Substitutions in a nanobody against a Hanstruepera lipocalin-like protein

The target is a lipocalin-like domain-containing protein from Hanstruepera: MKVLLSLFFTFVVISAYSQNIAIEGTYEFKLATSNAVIEDILILNADGTFTFHEYDKHEGGVPPERNTFGKGKWKLENQIVTFLVSESDIVEKYTLDFNNSKARFIVKSPRDKSDKVVPTSLKFFKSDVFWIVKRNFIKK

The starting binder is this nanobody, numbered sequentially rather than by an antibody scheme: QVQLVESGGGLVQPRGSLRLSCAASGFTFSNYTMSWYRQAPGKEREMVSTITRFGKPLNYSDSVKGRFTISRDNAKNTVYLHMNSLKPEDTAVYYCNADQRPGEPWGQGTQVTVSS

The predicted pose of the binder on its target:
């Protein structure tokens, strides 16, 4: 009885703690084909800021290699991350404007006791940066 | 459907000036960073200048810095390129684009020819 209650309390604490740290961090999307490489890094910081970096290399591209950057703030509400970009966030180097972009925060439900693997990820479903829509960013 | 219509090109003498215009439609123009590009015969298309949705110039290529000025009028859905001190190497077809739209159509462009 006491041992079972102690183990249950421990599991609940661990689960709650893991949920609290699951969203902040580094998320990646990678695509490699015979004539293109795309490597995206999205960082969600605990202070509510984000940075984004895309490296791309395309055969016959102009230029053949590019690095593009974005930054701003993020907020989470109901498993949806909304990206917010103000005038001060758009400066040289950081030219991508993710303002009002939205991604779904995907995580294995605490109620799902199966052996199913559900990677923690952010999947974009709305953006004026059209090429990011449907990209699924896996947490490192 | 997205349309971008460039105009204002022409034949000009060295050290002359031109103003290019790009009229945009089919999208919410005021939400987008806009850029000018150019392509000379036998060369790759290159970025010339970029302006934020707030009207803040971000970039000028080194070859045009100090000579060209980008601007926009969100009420008219138009981006401009003011070109001064023109040189023969500025001869190209000039295009505008909304950089954040993948697969966006290019306009027909506007020809700028600087005589030698």

Every structure and outcome here is a computed prediction, and none has been tested in the laboratory.

Q: In round 1, with R to G at position 53 in the binder's CDR2, is predicted binding tightened or loosened?

A: Loosened, by the look of it. Neither version can be placed reliably on the target, so no contact explains the loss. The starting design remains the running best.

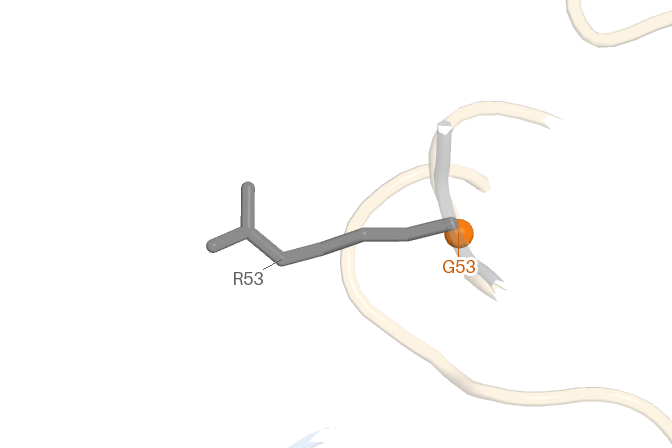
R to G at position 53, with the old binder overlaid on the new pose, the old side chain gray and the new orange; target residues, blue in close-ups, are too distant to appear. The close-ups each come from a single predicted structure, whose polar contacts are dashed; the text counts only contacts that most of the models share.

Q: Round 2 ranks R to N at position 53 against the running best: which is predicted to bind more strongly?

A: The running best. Asparagine is shorter than arginine and uncharged, but without a dependable pose the cause stays open.

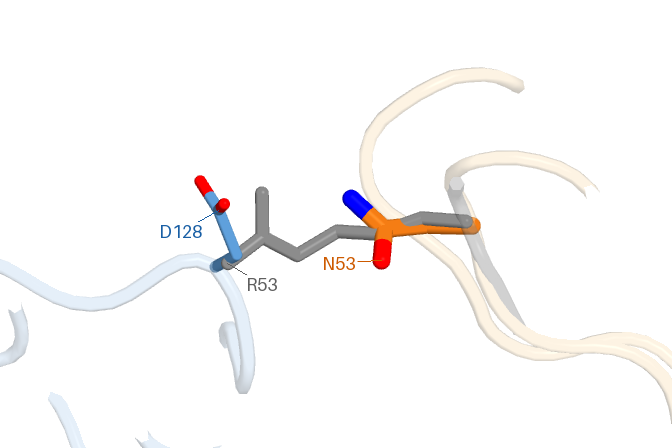
R to N at position 53 near target D128, with the old binder overlaid on the new pose.

Q: What's the binding verdict on round 3, L to N at position 58 in CDR2?

A: Unfavorable: weaker predicted binding. A hydrophobic side chain becomes polar, though both poses are too uncertain to show what is lost. Binder L58 stays.

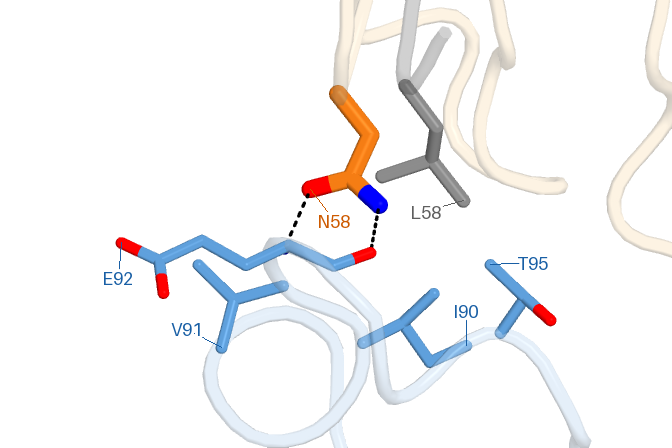
L to N at position 58, with target I90, V91, E92 and T95.

Q: In round 4, with N to H at position 31 in CDR1 and R to N at position 53, is binding tightened or loosened?

A: Loosened, the prediction suggests. There is still no reliable pose. The substitution at 53 is already unfavorable alone, so the histidine cannot be singled out, and neither is kept.

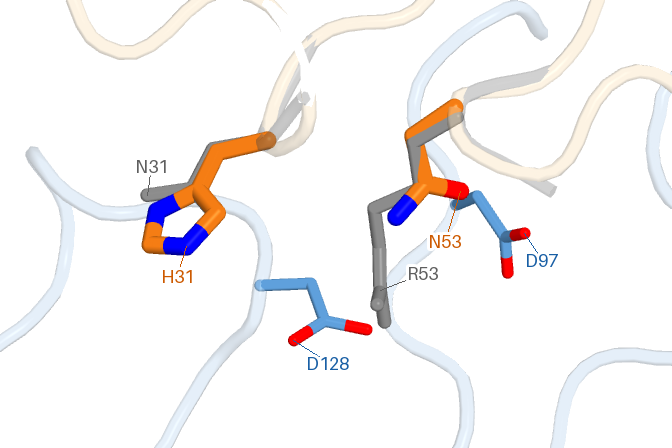
N to H at position 31 and R to N at position 53 near target D97 and D128, with the old binder overlaid on the new pose.

Q: Round 5 ranks Y to I at position 32 in CDR1 against the running best: which is predicted to bind more strongly?

A: The variant appears stronger. The binder now takes up a credible pose, with its I32 resting against target D128. The smaller side chain may let the loop settle closer, although there are no trustworthy tyrosine contacts to compare. This variant becomes the running best.

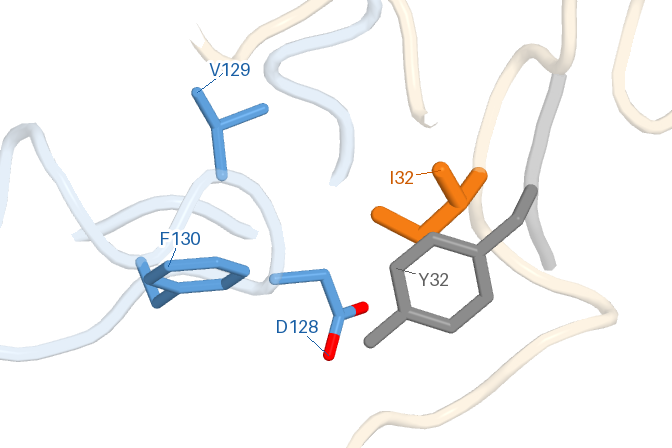
Y to I at position 32, with target D128, V129 and F130.

Q: What's the binding verdict on round 6, P to Y at position 102 and E to Y at position 104, both in CDR3?

A: Favorable: stronger predicted binding. Binder P102 lies against target D56 and R66, whereas Y102 hydrogen-bonds to target E54 and meets D56, H58 and W131. Binder E104 only grazes target F130, while Y104 packs against it.

Elsewhere, binder Y37 reaches target V62 and binder N59 leaves target E92. Binder R101 gains a salt bridge to target E54 but also approaches the positively charged target R66. Aromatic rings plausibly suit the target's F130 and W131, yet neither tyrosine can take the credit alone. Both are carried forward.

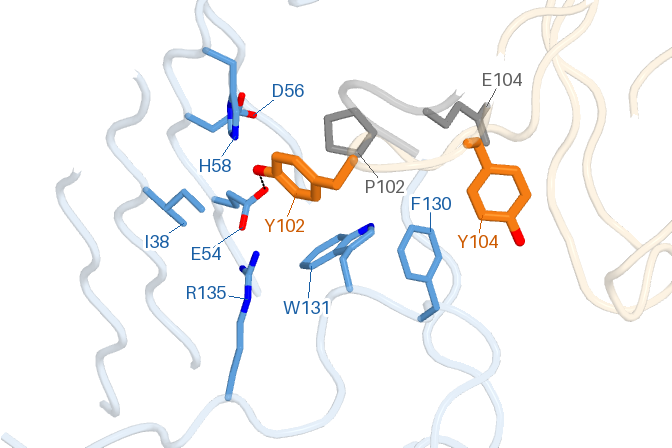
P to Y at position 102 and E to Y at position 104 near target E54, D56, H58, F130 and W131, with the old binder overlaid on the new pose.

Q: In round 7, with F to Y at position 54 in CDR2, is predicted binding tightened or loosened?

A: Loosened, it seems. Binder F54 sits against target S86 and E87, and the tyrosine keeps only E87. Binder D99 gains a hydrogen bond to target T95, but binder Y37 and W106 leave target V62, and binder Q100 loses its hydrogen bond to the backbone of target F130. The added hydroxyl may shift how the binder sits. F54 stays.

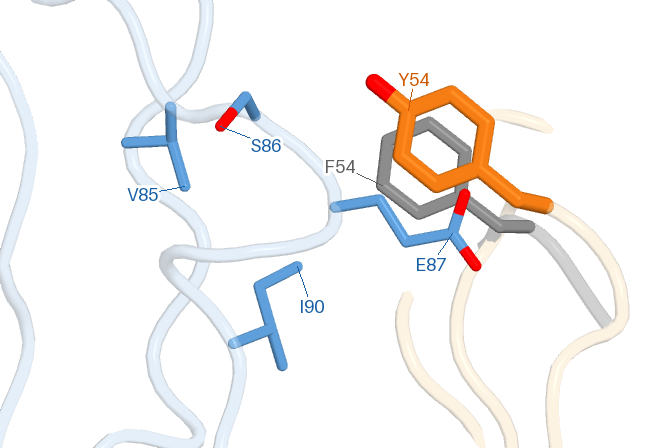
F to Y at position 54, with target V85, S86, E87 and I90.

Q: Round 8 ranks Q to V at position 100 in CDR3 against the running best: which binds more strongly?

A: The running best is predicted to. Binder Q100 hydrogen-bonds to the target backbone at D128 and F130 and lies along V129, F130 and W131. Valine merely brushes target R66, and binder W106 loses target V62. A short, branched side chain with no amide probably lacks both the reach and the bonding this spot calls for.

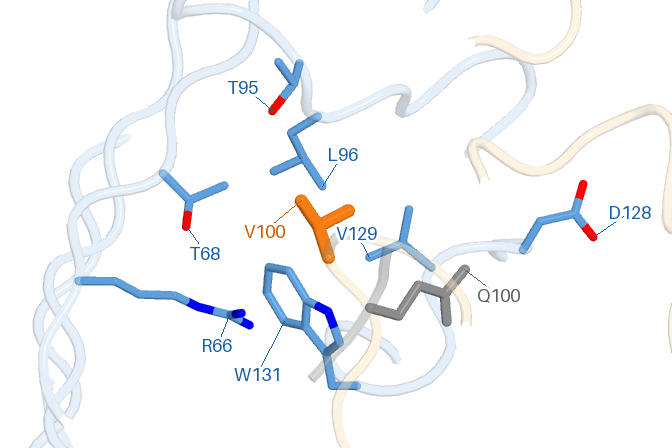
Q to V at position 100, with target residues including R66, D128, V129 and W131.

Q: What's the binding verdict on round 9, Y to R at position 102?

A: Indifferent: no real change in predicted binding. The tyrosine's contacts with target E54, D56, H58 and W131 give way to an arginine near the like-charged target R135. Binder Y37 also loses target V62, and binder Q100 loses packing and a hydrogen bond at target F130. The contacts do not explain why this costs so little. The running best keeps Y102.

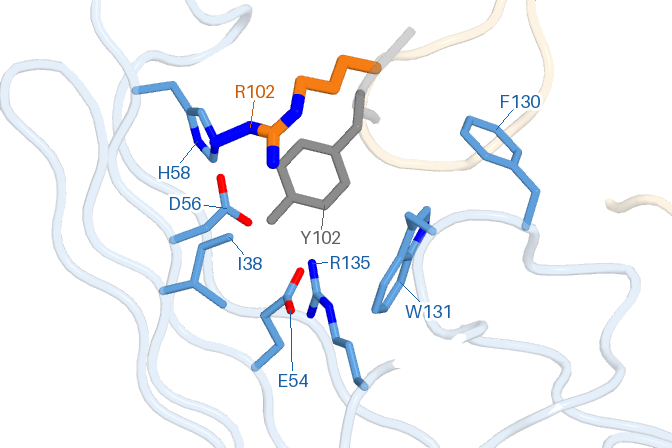
Y to R at position 102, with target residues including E54, D56, H58, W131 and R135.

Q: In round 10, with F to L at position 54, is predicted binding tightened or loosened?

A: Loosened, by the look of it. Leucine holds target E87 but loses S86. Binder Y102 gains a hydrogen bond to target R135, while binder Q100 loses one to the backbone of target F130. Hydrophobicity alone seems insufficient, so the flat ring's shape may matter. F54 is retained.

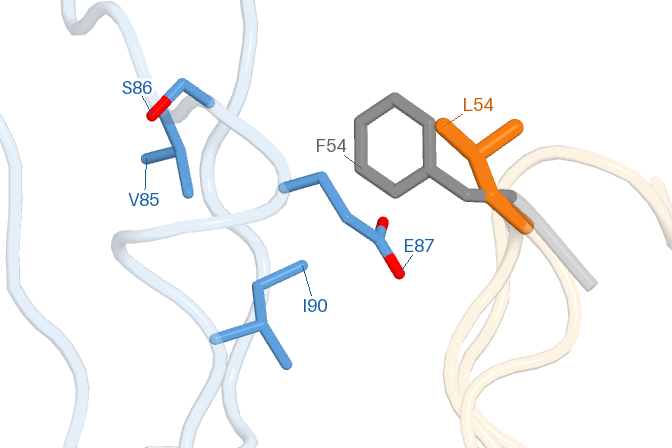
F to L at position 54, with target V85, S86, E87 and I90.

Q: Round 11 ranks R to K at position 53 against the running best: which is predicted to bind more strongly?

A: The running best, by a wide margin. Binder R53 forms a salt bridge with target D97, lies against D97 and N99, and hydrogen-bonds to the backbone of target V85. With lysine, the binder has no dependable placement. Since the charge is unchanged, arginine's longer reach and multiple hydrogen-bond donors are probably what count.

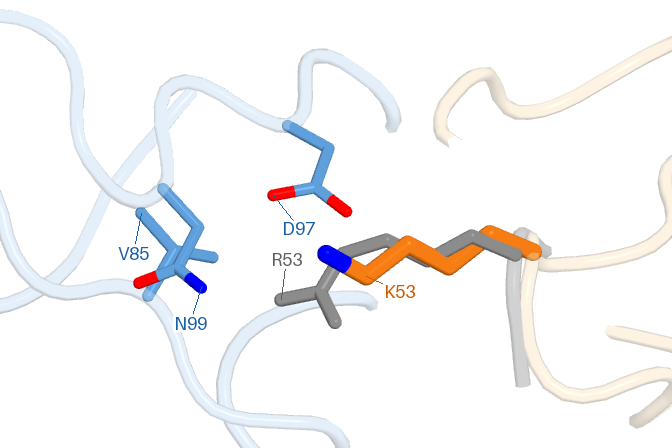
R to K at position 53, with target V85, D97 and N99.

Q: What's the binding verdict on round 12, F to Y at position 54 with R to K at position 101 in CDR3?

A: Unfavorable: much weaker predicted binding. Here binder Y54 keeps both target S86 and E87. Like the arginine, binder K101 forms salt bridges with target E54 and D56. It trades a hydrogen bond to target T68 for backbone-mediated ones with E54 and R66, and binder Y37 loses target V62. These modest changes do not account for so large a drop. The tyrosine is unfavorable alone and the lysine may add to the harm, so both are dropped.

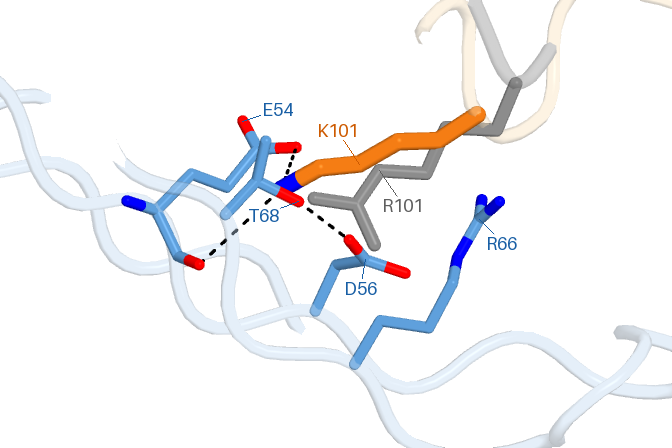
R to K at position 101, with target E54, D56, R66 and T68.

Q: In round 13, with F to L at position 54 and Y to S at position 104, is predicted binding tightened or loosened?

A: Greatly loosened. In the running best, binder F54 covers target S86 and E87, and binder Y104 covers target F130. Without both rings, no reliable pose emerges. Leucine already hurts alone, and the small, polar serine probably compounds the loss. Neither is kept.

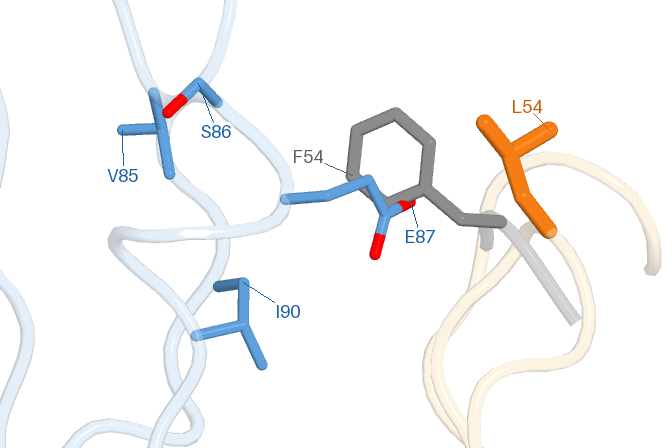
F to L at position 54, with target V85, S86, E87 and I90.

Q: Round 14 ranks R to Y at position 101 against the running best: which is predicted to bind more strongly?

A: Neither; they look equivalent. The arginine's salt bridges to target E54 and D56 disappear, along with its closeness to target R66. Tyrosine instead meets target L96 and V129, and its backbone bonds to W131. Binder D99 gains a backbone hydrogen bond to target R66, while binder Q100 loses contacts with target F130 and binder W106 leaves target V62. Gains and losses may cancel, and R101 stays.

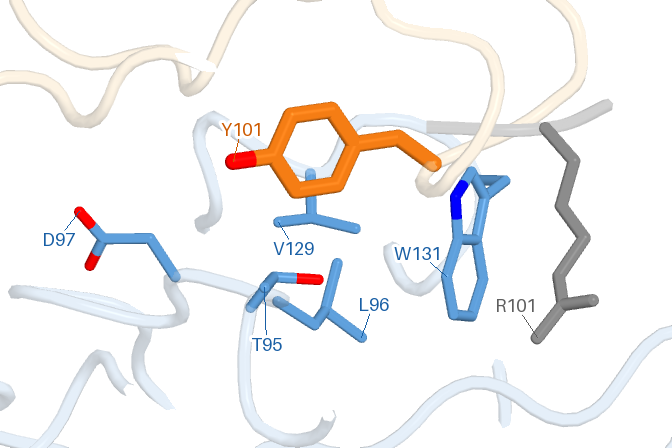
R to Y at position 101 near target L96, V129 and W131, with the old binder overlaid on the new pose.

Q: What's the binding verdict on round 15, R to L at position 101?

A: Favorable: much stronger predicted binding. Leucine gives up the salt bridges and settles against target F130, which binder F27 now touches too. Binder D99 gains contact with target T68 and a backbone hydrogen bond to W131. Binder Y37 loses target V62, and the side chain of binder Q100 lets go of target F130.

Relief of repulsion from target R66 may help, but tyrosine also removes the charge and brings no gain. Leucine's fit against F130 is therefore the likelier difference. L101 joins the running best.

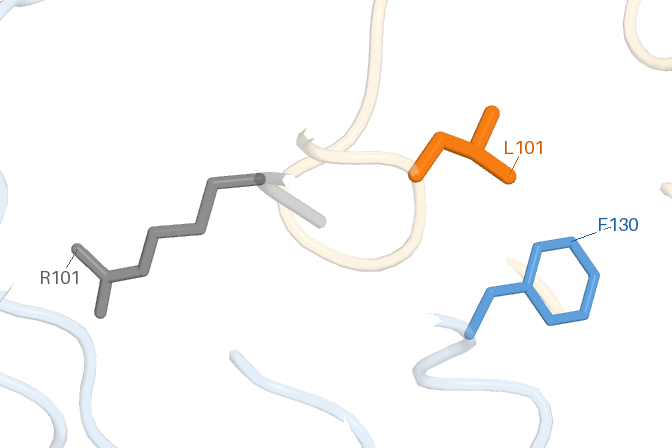
R to L at position 101 beside target F130, with the old binder overlaid on the new pose.

Q: In round 16, with R to Y at position 53 and D to L at position 99 in CDR3, is predicted binding tightened or loosened?

A: Sharply loosened. The variant cannot be placed with confidence. It removes binder R53, which engages target V85, D97 and N99, and binder D99, which forms a salt bridge with target R66 and contacts T68 and W131. Losing both charge pairs is a plausible cause, but their shares cannot be separated. Neither substitution is kept.

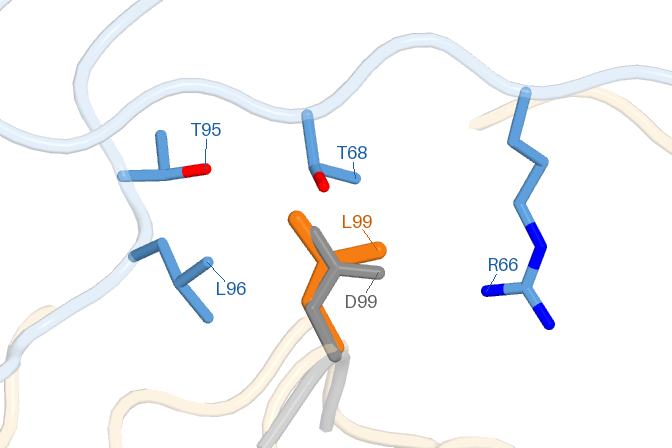
D to L at position 99, with target R66, T68, T95 and L96.

The overall best comes from round 15 and carries Y to I at position 32, R to L at position 101, P to Y at position 102 and E to Y at position 104. Its modelled interface is confident, and it is predicted to bind far better than the start.

Its sequence is: QVQLVESGGGLVQPRGSLRLSCAASGFTFSNITMSWYRQAPGKEREMVSTITRFGKPLNYSDSVKGRFTISRDNAKNTVYLHMNSLKPEDTAVYYCNADQLYGYPWGQGTQVTVSS

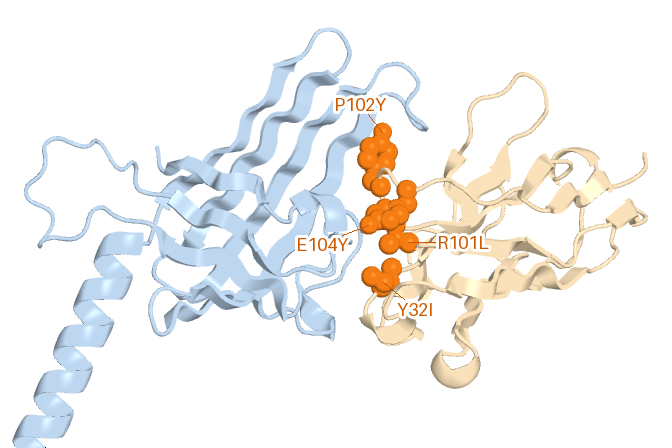
The final complex, with the target pale blue, the binder pale orange and the side chains that differ from the start as orange spheres.

The predictions favor a binder that surrounds target F130 with hydrophobic side chains, here F27, L101 and Y104. At binder position 101, leucine does better than either tyrosine or a salt-bridging arginine. Beside it, they favor binder Q100 for hydrogen bonds to the target backbone and, less certainly, an acidic D99 facing target R66. Isoleucine is preferred to tyrosine at binder position 32, while position 102 accepts tyrosine or arginine.

In CDR2, the predictions favor R53 for target D97 and the V85 backbone, F54 for target S86, E87 and I90, and a hydrophobic L58 for target I90 and V91. They argue against shortening binder Q100 to valine, putting asparagine at 58, or removing the rings at 54 and 104 together. Even conservative substitutions, lysine at 53 and tyrosine or leucine at 54, are expected to weaken binding.